The starting design was a 120-residue nanobody modelled against a bacterial protein containing a NifU C-terminal domain, from the NIF system of iron-sulfur cluster assembly. It lay across a helical face of the target, held mainly by CDR3 with help from CDR1, CDR2 and the N-terminus. All structures and binding changes described here were computed for each variant, not measured.

Target sequence: MKDRVEAAIKKIRPALVADGGDIELVSIEEGVVKVRLKGACSCCPHAAMTLKSGVERVLRNEIPEIKSVESVA

Starting binder sequence: EVQLVESGGGLVQPGGSLRLSCTTSTSLLDINIVGWYRQAPGKQRELVASIRDGGRTDYADSMKGRFTISRDNARNTVFLEMNNLTTEDTAVYYCNARFPLTASAAVDYWGQGTQVTVSS

Modelled complex:
Amino acid sequence: MKDRVEAAIKKIRPALVADGGDIELVSIEEGVVKVRLKGACSCCPHAAMTLKSGVERVLRNEIPEIKSVESVA
Amino acid sequence: EVQLVESGGGLVQPGGSLRLSCTTSTSLLDINIVGWYRQAPGKQRELVASIRDGGRTDYADSMKGRFTISRDNARNTVFLEMNNLTTEDTAVYYCNARFPLTASAAVDYWGQGTQVTVSS
Repeated sequence: MKDRVEAAIKKIRPALVADGGDIELVSIEEGVVKVRLKGACSCCPHAAMTLKSGVERVLRNEIPEIKSVESVA
Repeated sequence: EVQLVESGGGLVQPGGSLRLSCTTSTSLLDINIVGWYRQAPGKQRELVASIRDGGRTDYADSMKGRFTISRDNARNTVFLEMNNLTTEDTAVYYCNARFPLTASAAVDYWGQGTQVTVSS
């Protein structure tokens, strides 16, 4: 699962970097993917919640076995 | 990952009509936006029409009401009905699945495209 998650993140990262942000995989625990949102992508609570939801949709589209995505500090 | 398969392209005479289909491997309700784009030789790819998971549609101004996007959620299929076709409509038509991340950034998945040729 980790390799597939990293590959999916590589599809997401260029779009975030263009907006001045970044994303990092932290851990995967029982189908829960924990990520760290960096830069401009992490500074606004509403934007961060919307981004987390969008990342979750993309990751689950790539890897249906994922239960949820969580953002960590 | 979502797979998109276009069909319905071909050769048509000016003034004719054509219906394109795009079948997705996942539920249309799990895809934020499904759209049709086209690219003519030597031109940039341009949006033709899109439909959101909630059903709202958007059309490029240049389509002038000749094209209609619709969907069948039960069959995971999005349609583009094209009427009153002209040679200017000749292009490869691509189905797109779009997942927005921010106001300006998204992840896109593309089909292989279907050729539409309008010629007398």

Residues were numbered sequentially along each chain, without an antibody numbering scheme. In CDR3, F99, L101, A105 and V107 covered a largely nonpolar patch formed by target I12, A15, L16, L51, G54, V55 and V58. Around it, binder T102 and S104 hydrogen-bonded to target D19, and binder Y109 to target N61 and E62. Binder N32 and D53 engaged target R57, while binder E1 formed a salt bridge with target K11. Each mutant was built on the best design so far, called the template, and compared with it. Mutations always refer to the binder.

Carrying F99Y+L101Y+S104N, the binder was predicted to bind far worse than the template. F99 had rested against target V58 and N61, L101 against target L16, L51, G54 and V55, and S104 had bonded to target D19. The mutant could not be placed reliably. Bulkier, more polar side chains may have fitted the nonpolar patch poorly, but no single mutation could be blamed.

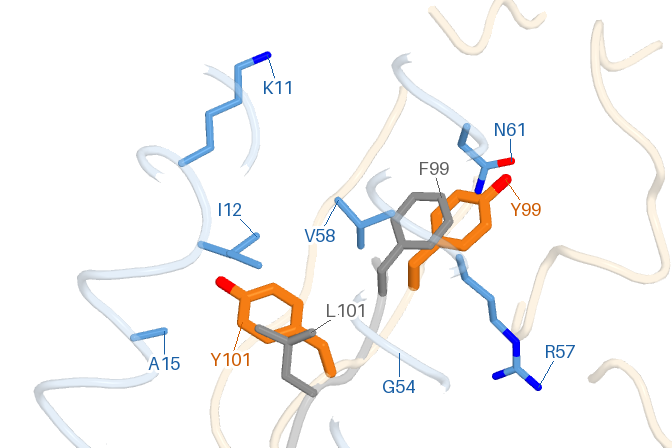
L101Y and F99Y near target G54, R57, V58 and N61, with old side chains in gray, new ones in orange and target residues in blue. Here and below, any dashes link polar atoms that lie close in one sampled model; the text goes by what most predictions agree on, which may be fewer bonds.

As for T26V+P100F+A106S, the binder ended up with better predicted binding, and this became the template. T26 in CDR1 had only grazed target N61, whereas valine, with a methyl in place of the hydroxyl, settled against it. Positions 100 and 106 remained marginal to target G54 and A15, respectively. Binder D30 also came against target N61, and binder E1 lost its salt bridge while gaining a backbone hydrogen bond to target E62. Closer packing around target N61 may have helped, although the three mutations were not separated.

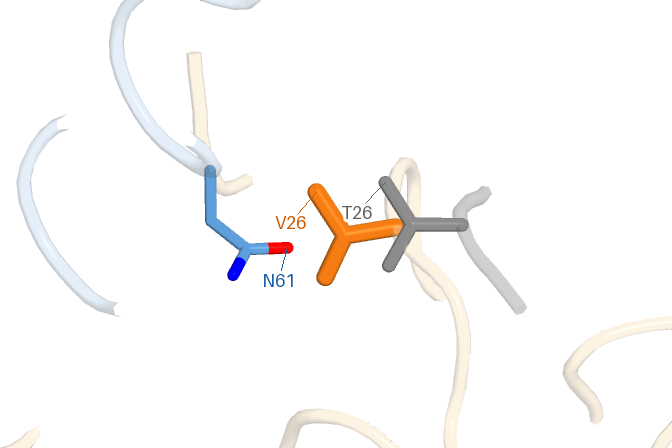
T26V beside target N61.

I33L was a probable improvement on the target and was carried forward. Neither side chain at this CDR1 position made a steady target contact. Elsewhere, binder L101 and V107 gained packing against target G54 and V58, respectively, while L101 drew away from target I12 and binder T102 from target L51. The benefit was presumably indirect, perhaps through the way CDR1 supported CDR3.

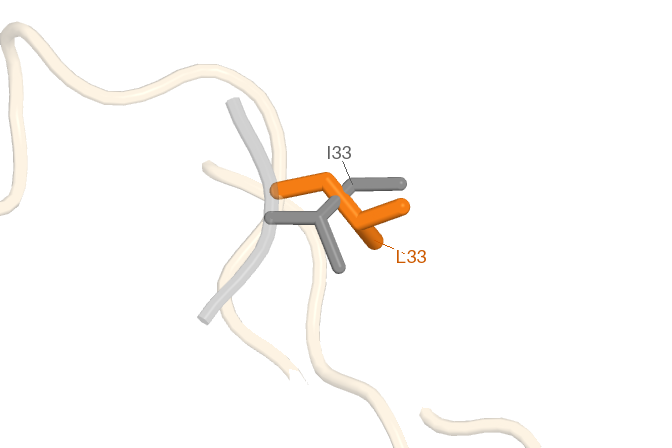
I33L, with no target residue near enough to be drawn.

When introduced into this binder, F99H+Y109A severely impaired predicted binding. Histidine kept the contacts of F99 with target R57 and V58 and hydrogen-bonded to target N61. Alanine lost both the hydrogen bond and the packing that Y109 had made with target E62, and binder D30 and V107 also lost packing. Removing one aromatic ring and making another more polar probably loosened the interface, and a restored salt bridge from binder E1 to target K11 did not compensate.

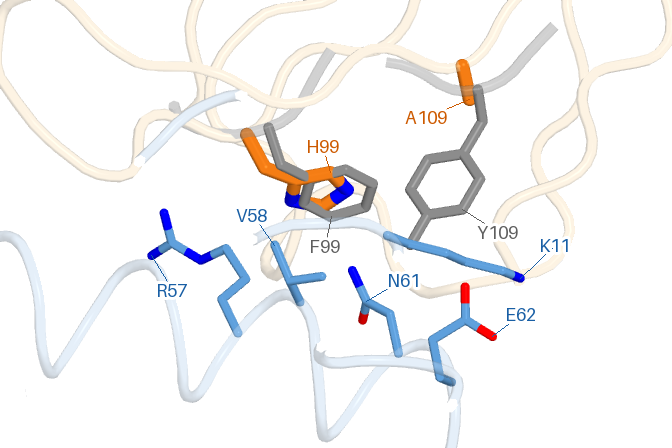
F99H and Y109A with target K11, R57, V58, N61 and E62.

Y109K was ranked far below the template in predicted binding. The tyrosine had lain against target E62 and hydrogen-bonded to it. Lysine could in principle pair with that glutamate, yet no dependable binding mode emerged. The position seemed to need a broad ring more than a complementary charge, and nearby target K11 may have repelled the lysine.

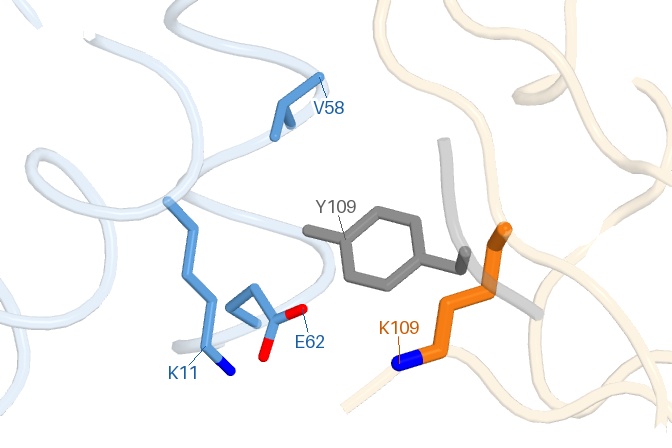
Y109K with target K11, V58 and E62.

For the V26P+N32S+F99M variant, the expected strength of binding shrank sharply. V26 had contacted target N61, N32 had by then only brushed target R57, and F99 had spanned target R57, V58 and N61. The mutant's position on the target was uncertain. Proline may have distorted CDR1, or flexible methionine may have been a poor substitute for the flat ring.

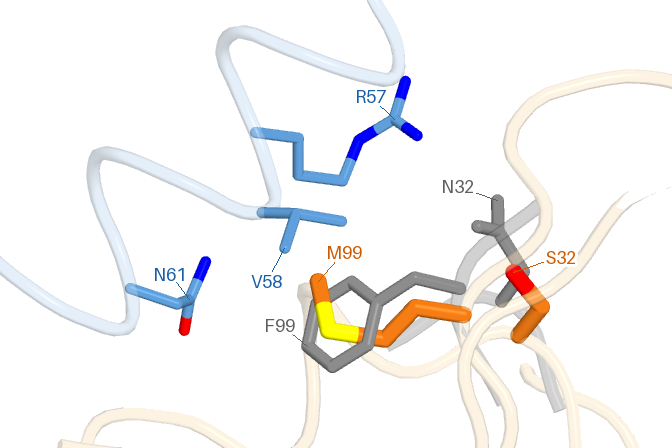
F99M and N32S with target R57, V58 and N61.

Carrying D30Q+L101N+Y109F, the binder was expected to bind much more weakly. D30 had hydrogen-bonded to target N61, L101 had covered target L16, G54 and V55, and Y109 had bonded to target E62. No trustworthy complex was obtained. The mutations lengthened the first side chain, put a polar amide on the nonpolar patch and removed the tyrosine hydroxyl, any of which could have been costly.

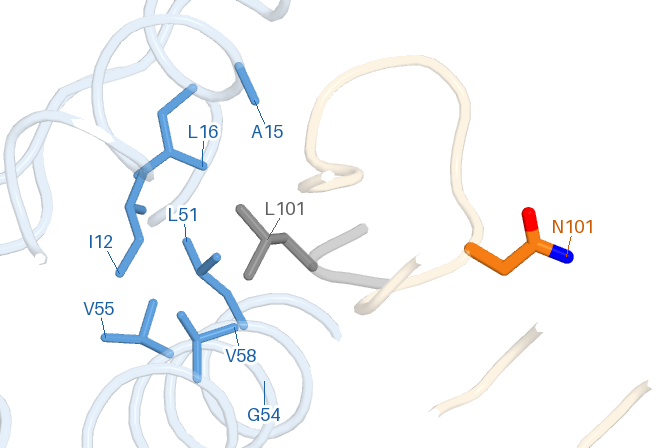
L101N, overlaid on the template's pose, among target I12, A15, L16, L51, G54, V55 and V58.

With D30F+V107T, the binder ended up far worse in predicted binding. Phenylalanine could not reproduce the side-chain hydrogen bonding of D30 at target N61. Threonine kept the shape of V107 but brought a hydroxyl to a spot facing hydrophobic target I12 and V58. Both were plausible liabilities, and the uncertain placement of the mutant left them unresolved.

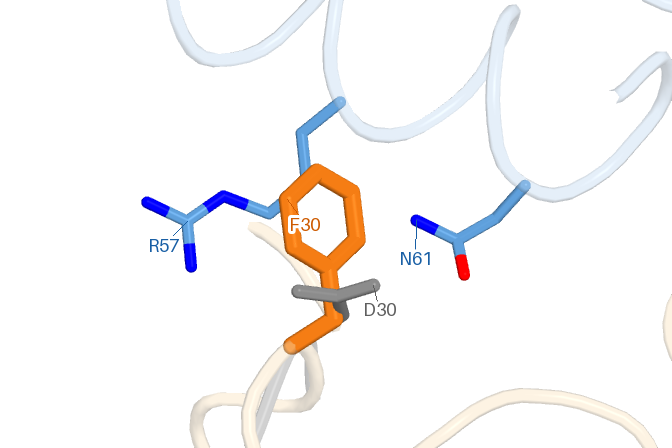
D30F, overlaid on the template's pose, with target R57 and N61.

D30P amounted to a probable large impairment. The aspartate's hydrogen bond and packing with target N61 disappeared, and proline leaned against target R57 instead. Binder E1 regained its salt bridge to target K11 but lost its backbone bond to target E62. This single mutation suggested that the short polar contact with target N61 mattered, although proline could also have altered the loop backbone.

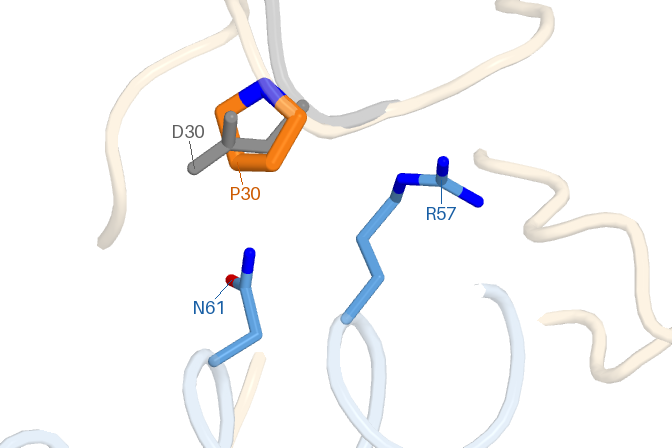
D30P with target R57 and N61.

Once introduced, F99Y+L101Y+T102F greatly weakened binding in the prediction. The two tyrosines again replaced nonpolar side chains at the centre of the interface, and phenylalanine removed the hydroxyl with which T102 could bond to target D19. The complex was poorly defined. Crowding and the loss of a polar anchor were both possible causes.

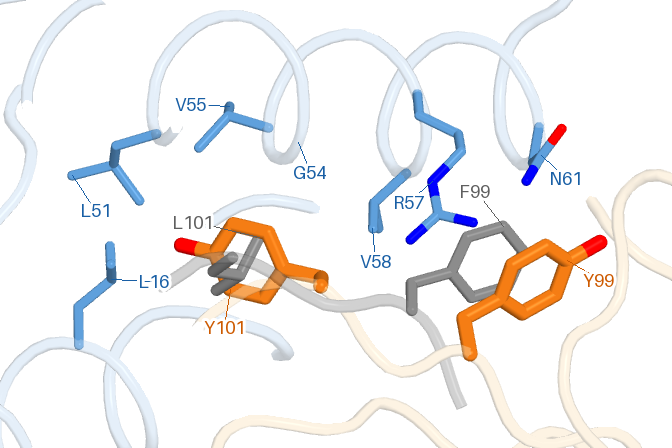
L101Y and F99Y with target L16, L51, G54, V55, R57, V58 and N61.

The prediction for L101W placed it far below the template. Leucine had fitted against target L16, G54 and V55, where the glycine's lack of a side chain leaves room for close approach to the helix. With tryptophan, the binder found no convincing position. Hydrophobicity alone was apparently insufficient, and the indole was probably too large.

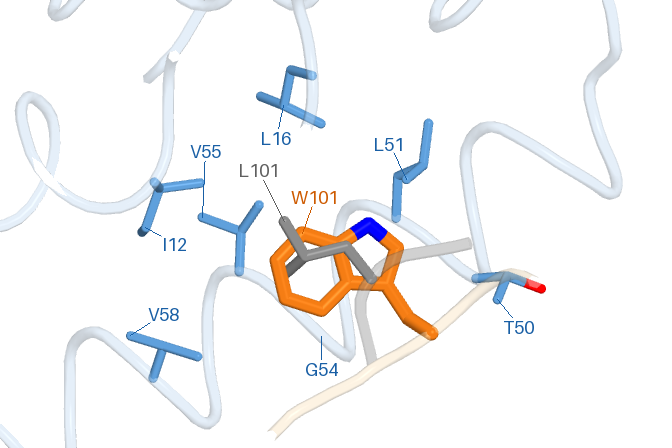
L101W among target I12, L16, T50, L51, G54, V55 and V58.

For V26Y+D30Y+S106D, computed binding strength fell steeply. V26 and D30 had both contacted target N61, while S106 had lightly touched target A15. The mutant's contacts could not be assigned with confidence. Two large rings may have overfilled the space around target N61, and the cost of the added charge at 106 was unknown.

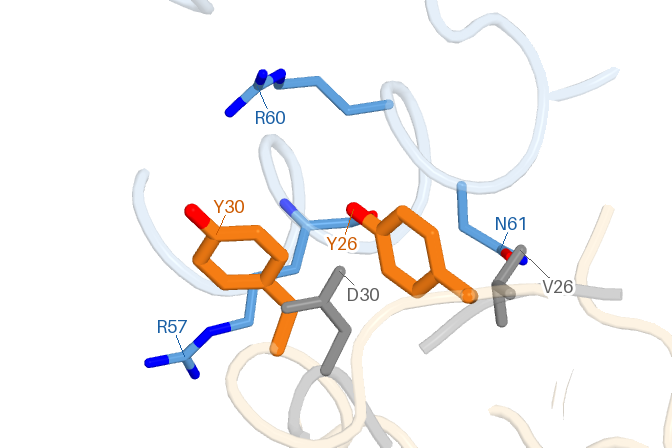
V26Y and D30Y with target R57, R60 and N61.

Carrying L29V, the binder was predicted to bind like the template, which was retained. Neither leucine nor valine made a steady target contact, consistent with a CDR1 position that tolerated a smaller side chain.

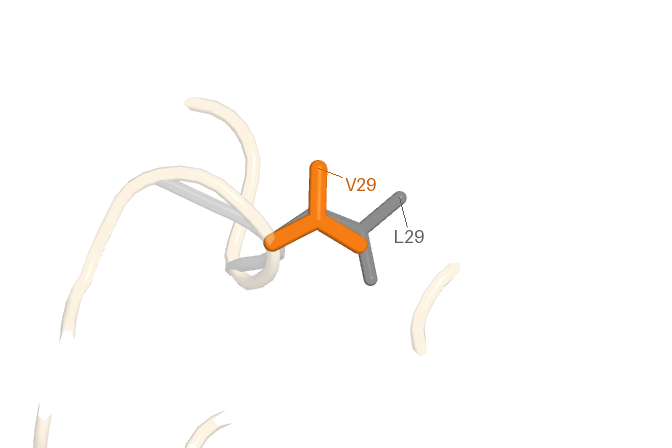
L29V, with no target residue within drawing range.

As for L101E, the binder was left with much poorer predicted binding. A carboxylate replaced the leucine that had covered target L16, G54 and V55, and no reliable arrangement was found. Burying a charge on this patch would be expected to be costly. Together with L101W, this pointed to a need for both moderate size and nonpolar character.

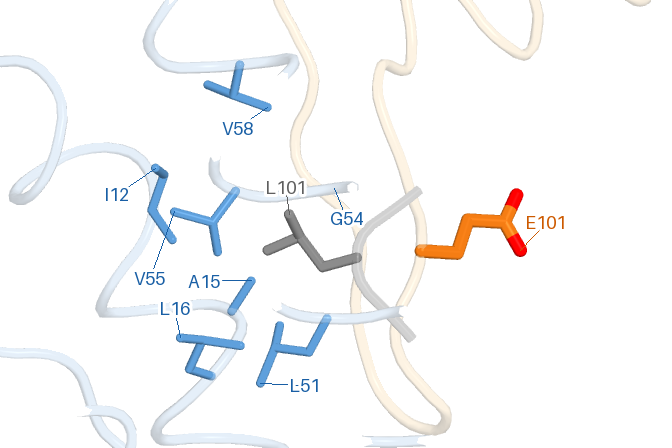
L101E, overlaid on the template's pose, among target I12, A15, L16, L51, G54, V55 and V58.

D30L+N32Y was a probable severe impairment. Leucine approximated the shape of D30 without its capacity to bond to target N61, and tyrosine added bulk where N32 had just reached target R57. The binding mode became uncertain. The result agreed with a preference for aspartate at 30, without isolating it.

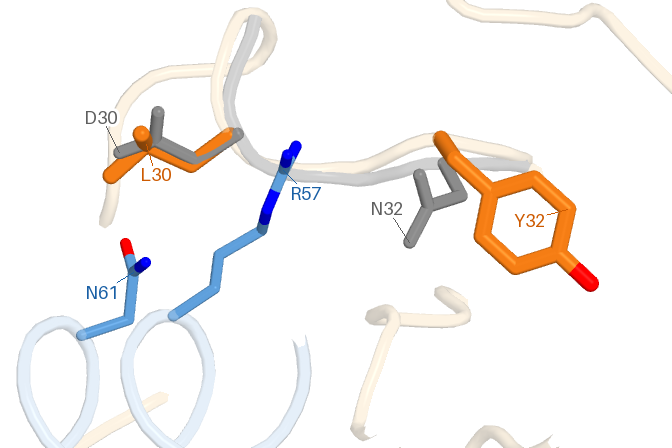
D30L and N32Y, overlaid on the template's pose, with target R57 and N61.

When introduced, F100S had no appreciable effect on predicted binding, and the template was kept. Phenylalanine had only skimmed target G54, and serine similarly skimmed target G54 and R57. The ring therefore appeared dispensable, despite lying between two sensitive CDR3 positions.

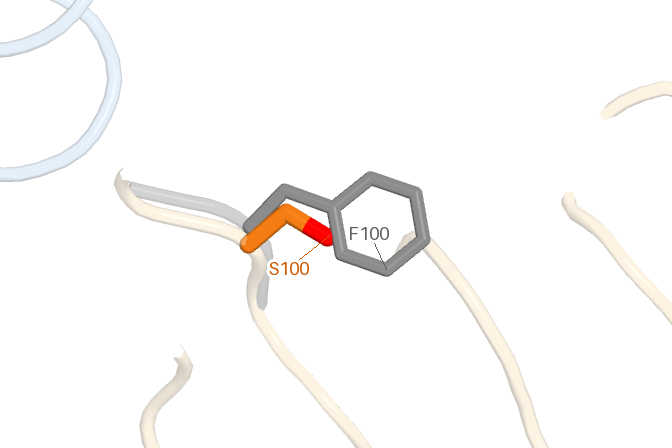
F100S, with no target residue close enough to be shown.

L29R+Y109W was ranked above the template in predicted binding and replaced it. Arginine, like leucine, made no steady target contact. Tryptophan preserved the tyrosine's hydrogen bond and packing with target E62 and extended the contact to target K11 and V58. New backbone hydrogen bonds linked binder V2 to target E62 and binder D108 to target K11. The larger ring, which still offered a hydrogen-bond donor, was the likelier contributor, though it was not tested alone.

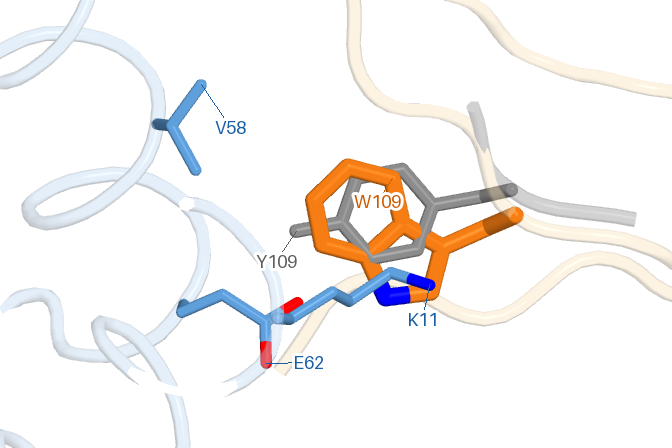
Y109W with target K11, V58 and E62.

For the V26F+D30E+S104E variant, predicted binding strength dropped markedly. V26 and D30 had flanked target N61, and S104 had hydrogen-bonded to target D19. The mutant had no well-supported placement. Longer side chains may have crowded target N61 even though the charge at 30 was conserved, and glutamate at 104 may have been repelled by target D19.

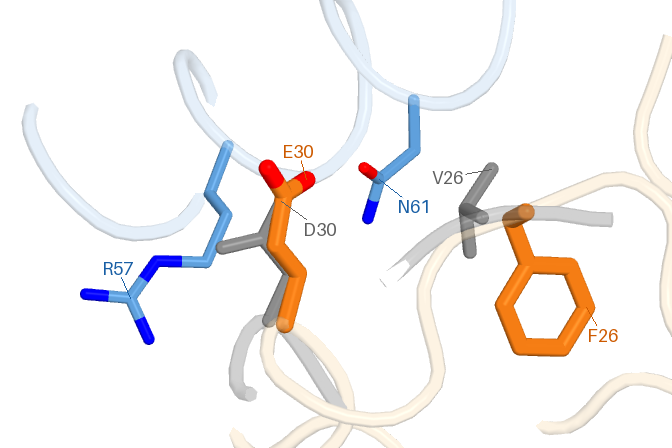
D30E and V26F with target R57 and N61.

The best design overall carried T26V+L29R+I33L+P100F+A106S+Y109W. It was predicted to bind far better than the starting design, with a confidently modelled interface.

Final binder sequence: EVQLVESGGGLVQPGGSLRLSCTTSVSLRDINLVGWYRQAPGKQRELVASIRDGGRTDYADSMKGRFTISRDNARNTVFLEMNNLTTEDTAVYYCNARFFLTASASVDWWGQGTQVTVSS

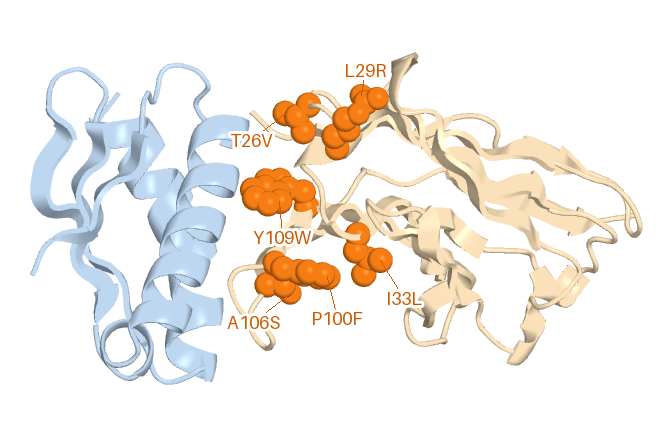
The final complex, with the target in pale blue, the binder in pale orange and side chains that differ from the start as orange spheres.

Overall, the predictions favored a closely fitted nonpolar core with polar contacts around its edge. The core comprised binder L101 against target L16, G54 and V55, binder V107 against target I12 and V58, and binder F99 across target R57, V58 and N61. At the edge, they favored a large hydrogen-bonding aromatic at binder 109, with tryptophan reaching target K11, V58 and E62. Compact binder V26 and D30 suited target N61, the hydroxyls of binder T102 and S104 suited target D19, and the binder's N-terminal backbone bonded to target N61 and E62. Leucine was preferred to isoleucine at binder 33, whereas binder 29 and 100 tolerated the substitutions tried.

The clearest changes to avoid were a bulky or charged residue at binder 101, lysine at 109 and proline at 30. The predictions also disfavored replacing binder F99, making 107 polar, enlarging 26 or 30, and removing the hydroxyls facing target D19, although that evidence came only from combined mutations.